# A helical minibinder against a DUF7716 domain

The binder covers a largely acidic surface on the DUF7716 domain-containing protein of *Rubinisphaera italica*. Loops rich in aspartate and glutamate adjoin a central patch of strand and helix residues, with a tryptophan and a further loop aspartate nearby. All structures and binding effects described here are predictions from modelled interfaces, not measurements.

Target sequence: MRLSDVLDVAGEFQWSDALYLPINTAFTLNTPAIVYDPDDVVDDGQETPVFPSENGMVYVLGINTVQEILSNLNQQKPECTADDKLKALNHYVLNDAFICLN

Starting binder sequence: QKELEEKERKSRRRFLLMFLDKAKRFLRQNNLELYIKLKELIKGSKFSEKFDKLIEIFSELSKEEVREFLSLFDDQRKYFSFPIDEIEKRLLQ

Computed backbone of the complex, before any changes:
Amino acid sequence: MRLSDVLDVAGEFQWSDALYLPINTAFTLNTPAIVYDPDDVVDDGQETPVFPSENGMVYVLGINTVQEILSNLNQQKPECTADDKLKALNHYVLNDAFICLN
Amino acid sequence: QKELEEKERKSRRRFLLMFLDKAKRFLRQNNLELYIKLKELIKGSKFSEKFDKLIEIFSELSKEEVREFLSLFDDQRKYFSFPIDEIEKRLLQ
């Protein structure tokens, strides 16, 4: 999937799954993304499941948090675009806080 | 019991990641010093150590602040009863 696809249908994922994105890259709408079960590990000490790890990806946020970000955005701008959703996600990742649209 | 134990095992990592996400947001708003400590903790600790380290950081908060933080989990408490009860035991008792 692309990050834009995840953001478009975020409500359709299991809230307790996790979002995995490539390490050391800026997030764009075309960024490859994996939504995956964070418990699908062989060893409890394992930080990242094999499937995201094999794709050079790391944990970014829980899906419940992605859903909260988008719900917060929708309260501020009910007809938000894909770019609006990306900005809200990037803002949260950088700041550990919801975006504020004046 | 066996079904409950399996559900709790399956949810431990899910809870830890949710705990971590919410802890960052809460501390960013309420205690910048502890926020910085938490971010360094994540960077420098093994995954298996993160729960106990998070508890250690939250032990520096007041009981009122801990209760406010735990209210962020009100909708998920039935899925995470064991780890939430453990937090309450260690920080509010």

The binder's second helix supplies most of the interface. It runs from the target's acidic loop (Asp37 to Glu47), across Tyr59 and Gly62, to Glu68, Tyr92 and Asp96. Binder Met18, Gln76, Tyr79 and Phe80 gather around target Trp15. Each design is made from, and compared with, the current lead, initially the starting binder.

## The acidic loops and target Trp15

The first design changes binder lysine 39 to arginine and phenylalanine 47 to tyrosine. The lysine, in helix 3, grazes target Asp96, and the phenylalanine, in helix 4, rests against target Glu47. With both replacements, predicted binding holds steady. Arg39 forms a salt bridge with Asp96, while Tyr47 leaves Glu47 and only brushes target Asp44. The gain and loss may cancel, or both may be unimportant.

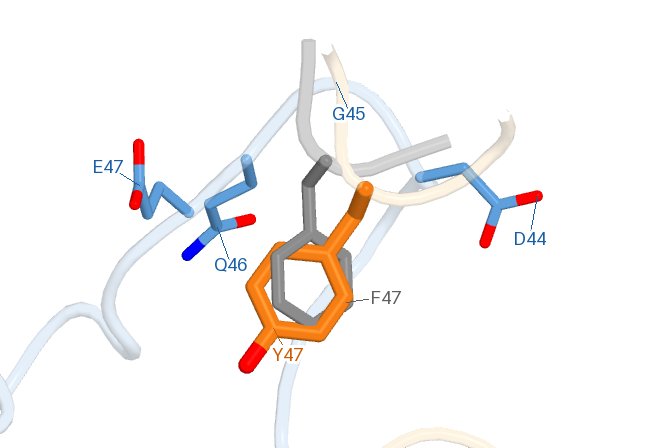
Phenylalanine 47 to tyrosine near target Asp44 and Glu47, with the old side chain gray, the new one orange and target residues blue. Each close-up shows one of several predicted models, with close polar atoms joined by dashes; the text follows the consensus of the predictions, so the two can differ.

In helix 2, binder Arg14 hydrogen-bonds to target Ser16 and forms salt bridges with Asp17, Asp37 and Asp39. With arginine 14 to lysine, the computed affinity stays about where it was. Lysine keeps a bond to Ser16 and the bridge to Asp37, which suggests that arginine's wider network is dispensable here.

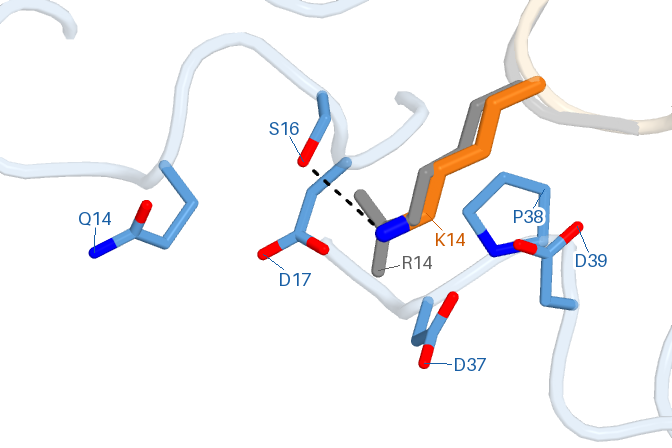
Arginine 14 to lysine among target Ser16, Asp17, Asp37 and Asp39.

Another design combines binder arginine 13 to tyrosine with glutamine 76 to alanine. Arg13, in helix 2, hydrogen-bonds to the backbone of the target's acidic loop, and the loop residue Gln76 lies against target Trp15. Carrying both, the binder is expected to attach about as firmly. Tyr13 lies along target Pro38, Asp39 and Val41 and bonds to the Asp43 backbone, while Ala76 still reaches Trp15. The retained packing may be enough at both sites.

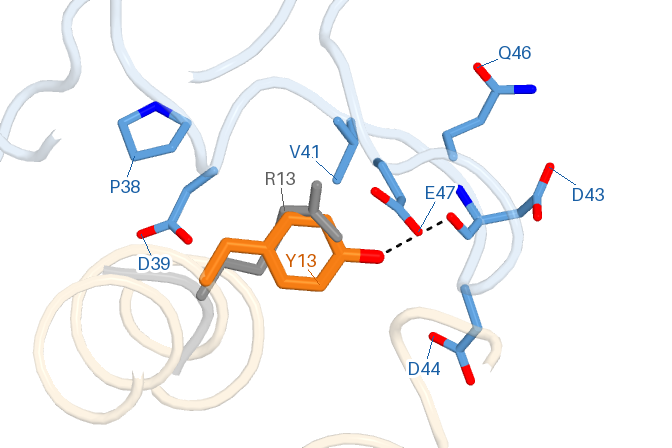
Arginine 13 to tyrosine beside target Pro38, Asp39, Val41 and Asp43.

Binder lysine 39 to glutamine alters the residue that grazes target Asp96. With this replacement, modelled binding is essentially unchanged. Glutamine makes similarly faint contact, so the positive charge probably contributes little.

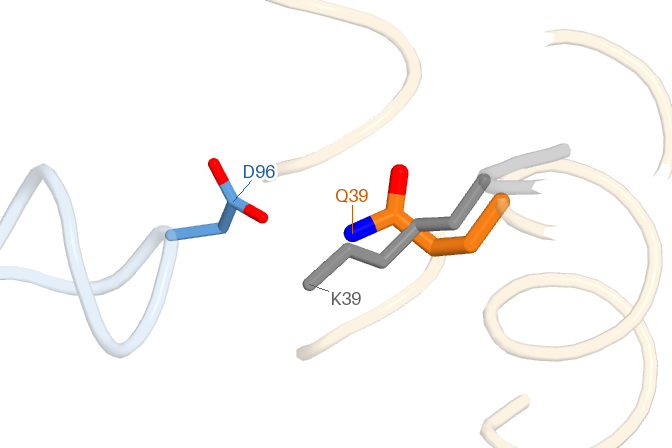
Lysine 39 to glutamine near target Asp96.

The next design changes binder tyrosine 35 to phenylalanine and tyrosine 79 to arginine. Tyr35, in helix 3, hydrogen-bonds to target Asp96, and Tyr79, in helix 6, sits against target Trp15. With the pair, predicted affinity falls sharply. Both new residues still touch their partners, but Phe35 lacks the hydroxyl for the hydrogen bond, and a new salt bridge from binder Lys24 to Asp96 does not compensate. The lost bond, the charge placed beside Trp15, or both could be responsible.

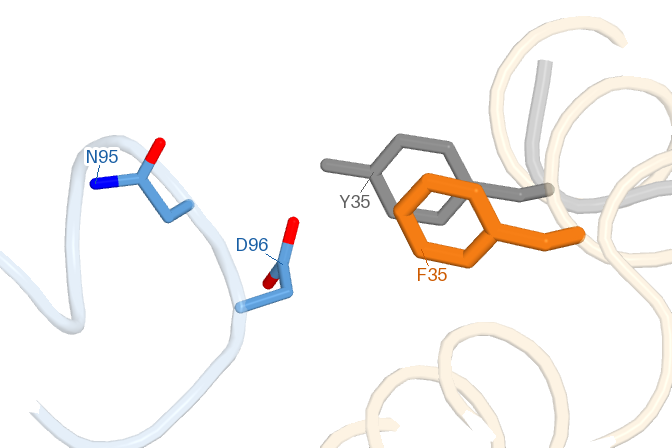
Tyrosine 35 to phenylalanine beside target Asn95 and Asp96.

Binder arginine 14 to asparagine puts a short, neutral side chain where arginine pairs with target Asp17, Asp37 and Asp39. Carrying it, the binder is predicted to attach with roughly equal firmness. The salt bridges disappear, but Asn14 bonds to the backbone of target Ser16 and touches Pro38, so a polar group apparently suffices. Binder Asp21 also exchanges its hydrogen bonds to target Tyr59 and Gly62 for a bond to Tyr92.

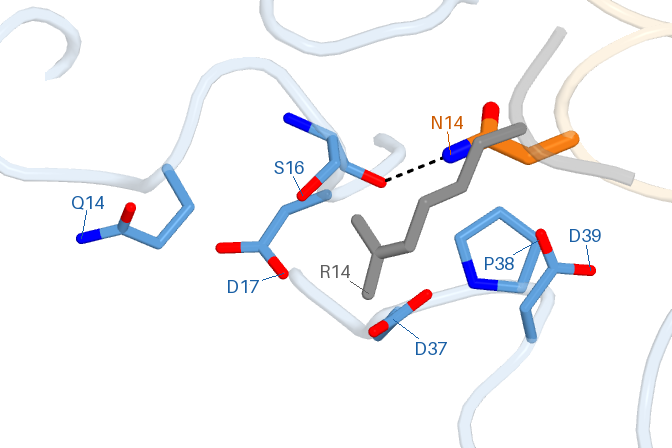
Arginine 14 to asparagine near target Ser16, Pro38 and Asp39.

Binder arginine 14 to lysine returns, now with arginine 28 to alanine. Arg14 faces the target's aspartate cluster, while Arg28, farther along helix 2, bonds to the backbone of target Asn95 and leans on Asp96. With these replacements, computed binding holds steady. Lys14 again pairs with target Asp37, and Ala28 scarcely reaches the target, implying that the Arg28 contacts are optional.

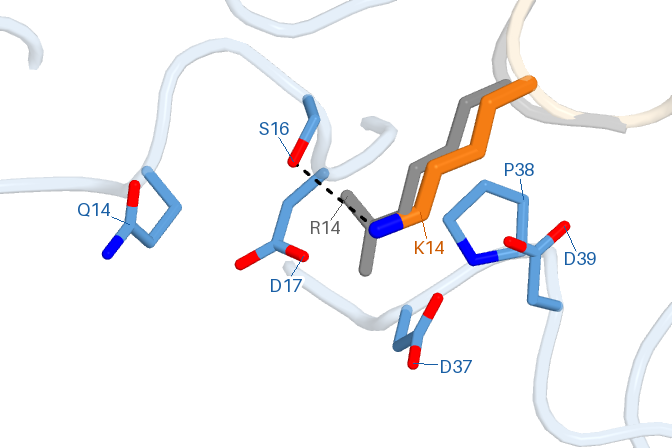
Arginine 14 to lysine beside target Ser16, Asp37, Pro38 and Asp39.

## The central patch around target Tyr59

Binder Asp21, midway along helix 2, contacts target Leu61 and hydrogen-bonds to Tyr59, Thr65 and the Gly62 backbone. With aspartate 21 to asparagine, predicted affinity falls. Asn21 keeps Thr65 but trades its other partners for target Tyr92, and binder Arg14 and Met18 lose contacts too. A carboxylate, whose oxygens both accept hydrogen bonds, may suit this site better than an amide. However, the Asn14 design loses the same Tyr59 and Gly62 bonds without penalty, so their loss is not the whole explanation.

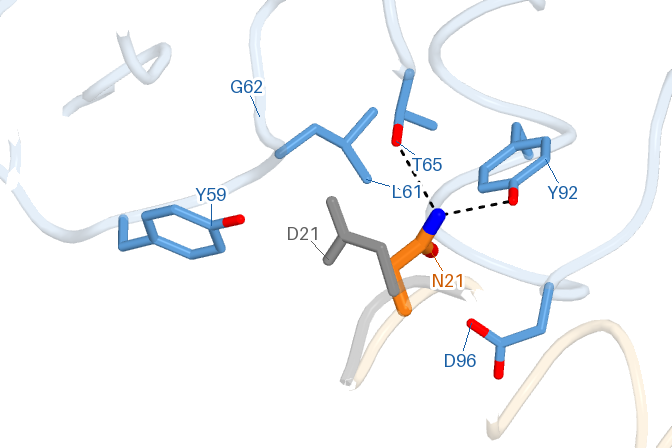
Aspartate 21 to asparagine among target Tyr59, Gly62, Thr65 and Tyr92.

The following design joins binder arginine 14 to lysine, at the aspartate cluster, with aspartate 21 to leucine, at the polar site around target Thr65. Carrying both, the binder is expected to attach far less firmly. No reliable bound arrangement emerges, so new contacts cannot be assigned. Because Lys14 is tolerated alone, Leu21 is the likely cause, perhaps because it covers polar groups that it cannot hydrogen-bond to.

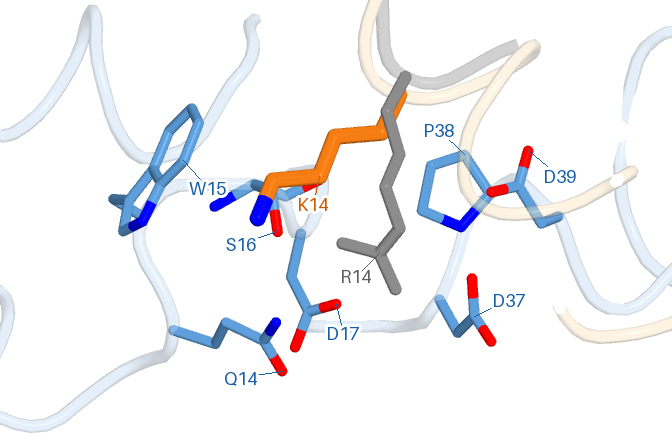
Arginine 14 to lysine, superimposed on the earlier design's pose, near target Ser16, Asp17, Asp37 and Asp39.

Binder Leu17, in helix 2, nestles against target Pro38 and Tyr59. With leucine 17 to isoleucine, modelled binding stays about level. Isoleucine meets the same rings, suggesting that this nonpolar patch accepts either branching pattern. The starting binder remains the current lead.

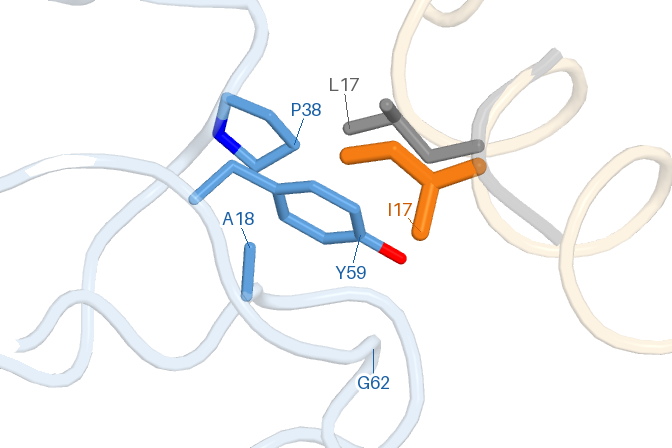
Leucine 17 to isoleucine beside target Pro38 and Tyr59.

## The periphery of the interface

Binder Arg12 lies in the loop just before helix 2 and has no lasting contact with the target. With arginine 12 to proline, computed affinity rises, and this design becomes the current lead. Pro12 only skims target Asp39, while binder Arg13 and Arg14 rearrange on the acidic loop, gaining some contacts and losing others. The contacts do not clearly explain the gain. Proline restricts the backbone and may steady the start of the binding helix.

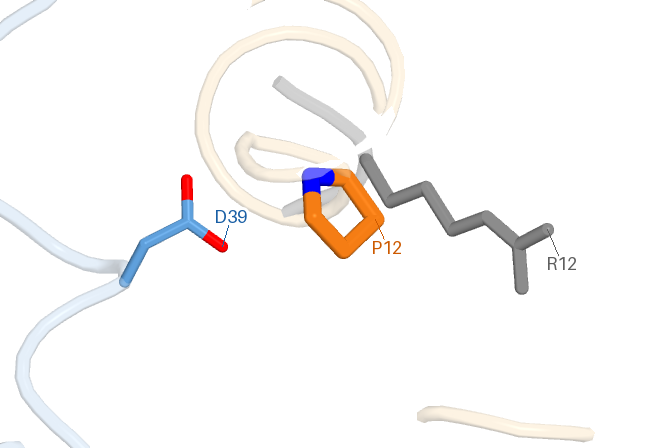
Arginine 12 to proline near target Asp39.

The next design changes binder lysine 7 to arginine, in helix 1, and proline 83 to leucine, in helix 6. Neither original residue consistently touches the target. Carrying both replacements, the binder is predicted to attach more firmly, and they join Pro12 in the current lead. The new residues also stay clear of the target, and contact changes elsewhere are mixed. Leucine may make helix 6 more regular near target Trp15, but neither replacement can be credited individually.

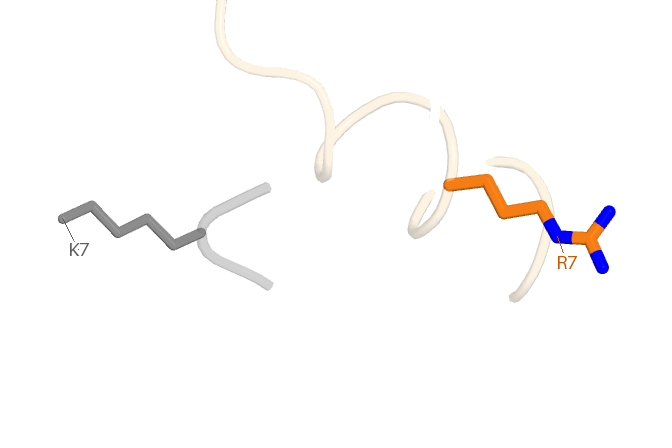
Lysine 7 to arginine, with the old binder superimposed on the new pose and no target residue near enough to be drawn.

## Charged contacts across the binding face

Binder arginine 14 to methionine is paired with glutamine 76 to arginine. Arg14 engages target Ser16 and the aspartate cluster, and Gln76 touches target Trp15. With the pair, predicted binding weakens greatly. Met14 lies against target Ser16, Pro38 and Gly62 without side-chain hydrogen bonds or salt bridges, and Arg76 loses Trp15. The tolerated Lys14 and Asn14 keep a polar link to Ser16, and the tolerated Ala76 keeps Trp15, so either loss could matter.

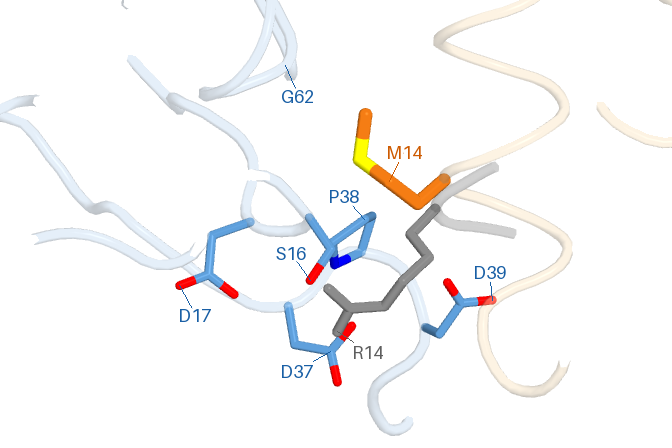
Arginine 14 to methionine among target Ser16, Asp37, Pro38 and Gly62.

Binder Tyr35 both touches and hydrogen-bonds to target Asp96. With tyrosine 35 to histidine, modelled affinity stays about where it was. Histidine preserves both interactions, and binder Lys39 gains a salt bridge to the same aspartate. This is consistent with a preference for a ring that can donate a hydrogen bond.

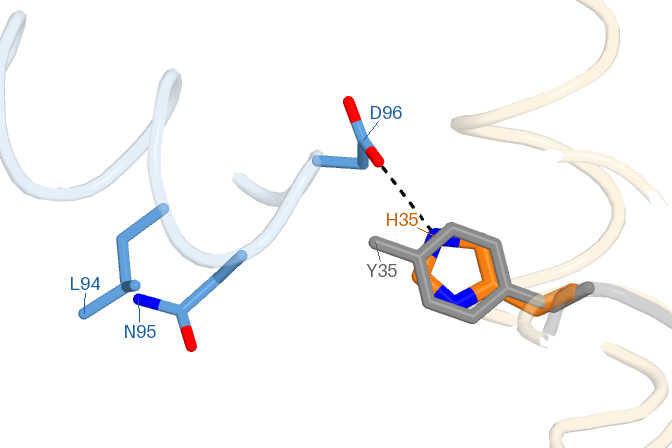
Tyrosine 35 to histidine beside target Leu94, Asn95 and Asp96.

In binder helix 4, phenylalanine 47 to valine accompanies serine 48 to arginine. In the current lead, Phe47 bonds through its backbone to target Glu47, and Ser48 just reaches target Asp44. Carrying both replacements, the binder is expected to attach about as firmly. Val47 keeps the backbone bond, and Arg48 forms a salt bridge with Asp44. Target Glu47 switches its salt bridge from binder Lys50 to Arg13. Such charge pairs may add little because water competes for them.

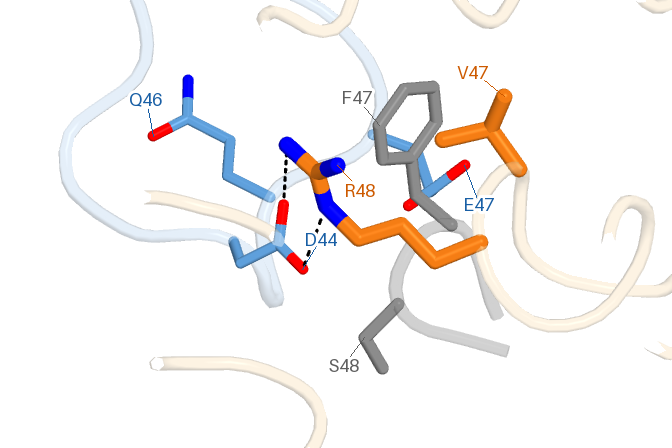
Phenylalanine 47 to valine and serine 48 to arginine near target Asp44, Gln46 and Glu47.

Another design changes binder arginine 25 to glutamine and arginine 28 to asparagine, both in helix 2. Arg25 pairs with target Glu68 and lies against Tyr92 and Phe98, while Arg28 contacts target Asn95 and Asp96. With both replacements, computed binding weakens markedly. Gln25 hydrogen-bonds to Tyr92 but loses Glu68 and Phe98, and Asn28 keeps only the bond to the Asn95 backbone. Since alanine is tolerated at position 28, the loss of Arg25's charge and reach is the likelier cause, although it is not tested alone.

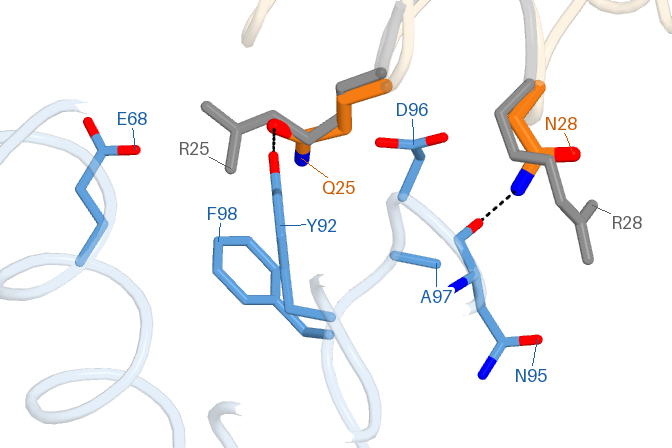
Arginine 25 to glutamine and arginine 28 to asparagine near target Glu68, Tyr92, Asn95 and Phe98.

Binder leucine 17 to lysine is combined with arginine 28 to lysine. Leu17 covers target Pro38 and Tyr59, and Arg28 meets target Asn95 and Asp96. With this combination, predicted affinity falls. Lys17 touches the same rings, Lys28 keeps Asn95 but leaves Asp96, and binder Arg13 loses part of its hold on the acidic loop. A charge on the nonpolar patch is a plausible cost, though a contribution from Lys28 cannot be excluded.

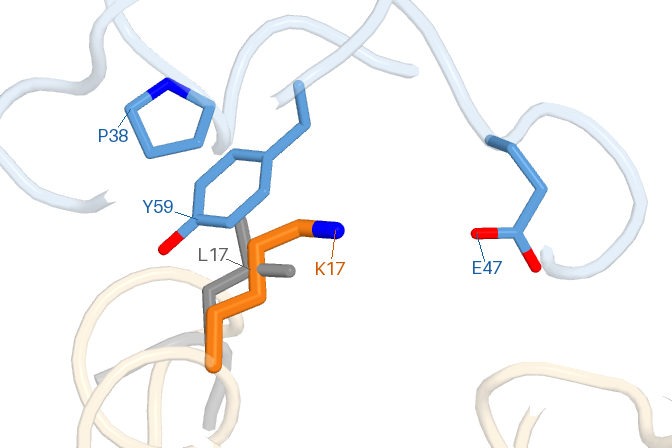
Leucine 17 to lysine near target Pro38, Glu47 and Tyr59.

## The interface as a whole

The best design overall carries lysine 7 to arginine, arginine 12 to proline and proline 83 to leucine, and is predicted to bind more strongly than the starting binder.

Final binder sequence: QKELEERERKSPRRFLLMFLDKAKRFLRQNNLELYIKLKELIKGSKFSEKFDKLIEIFSELSKEEVREFLSLFDDQRKYFSFLIDEIEKRLLQ

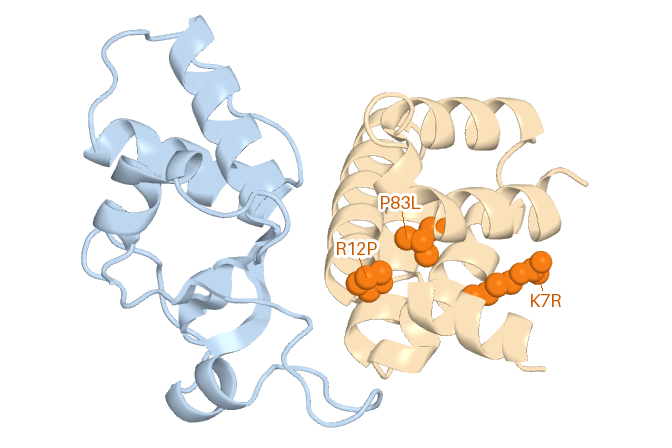
The final complex, with the target pale blue, the binder pale orange and the side chains that differ from the start as orange spheres.

The predictions favor a binder whose second helix matches the target's chemistry site by site. This means an aliphatic residue at position 17 against target Pro38 and Tyr59, aspartate at 21 beside Tyr59 and Gly62, and probably arginine at 25 to span Glu68, Tyr92 and Phe98. They also favor a polar side chain at binder position 14, a hydrogen-bonding ring at 35, and uncharged residues at 76 and 79 against target Trp15. Only the preference at 21 rests on a penalty from a single replacement, and the others are inferred partly from paired ones.

The modelled results argue against asparagine or leucine at binder position 21. Less certainly, they argue against methionine at 14, glutamine at 25, phenylalanine at 35, and positive charge at 17, 76 or 79. Positions 13, 28, 39, 47 and 48 accept some variation, and extra salt bridges bring no clear benefit despite the acidic surface. The predicted gains come from keeping the main contact residues and changing positions with little or no target contact, possibly because these help the binder hold its binding shape.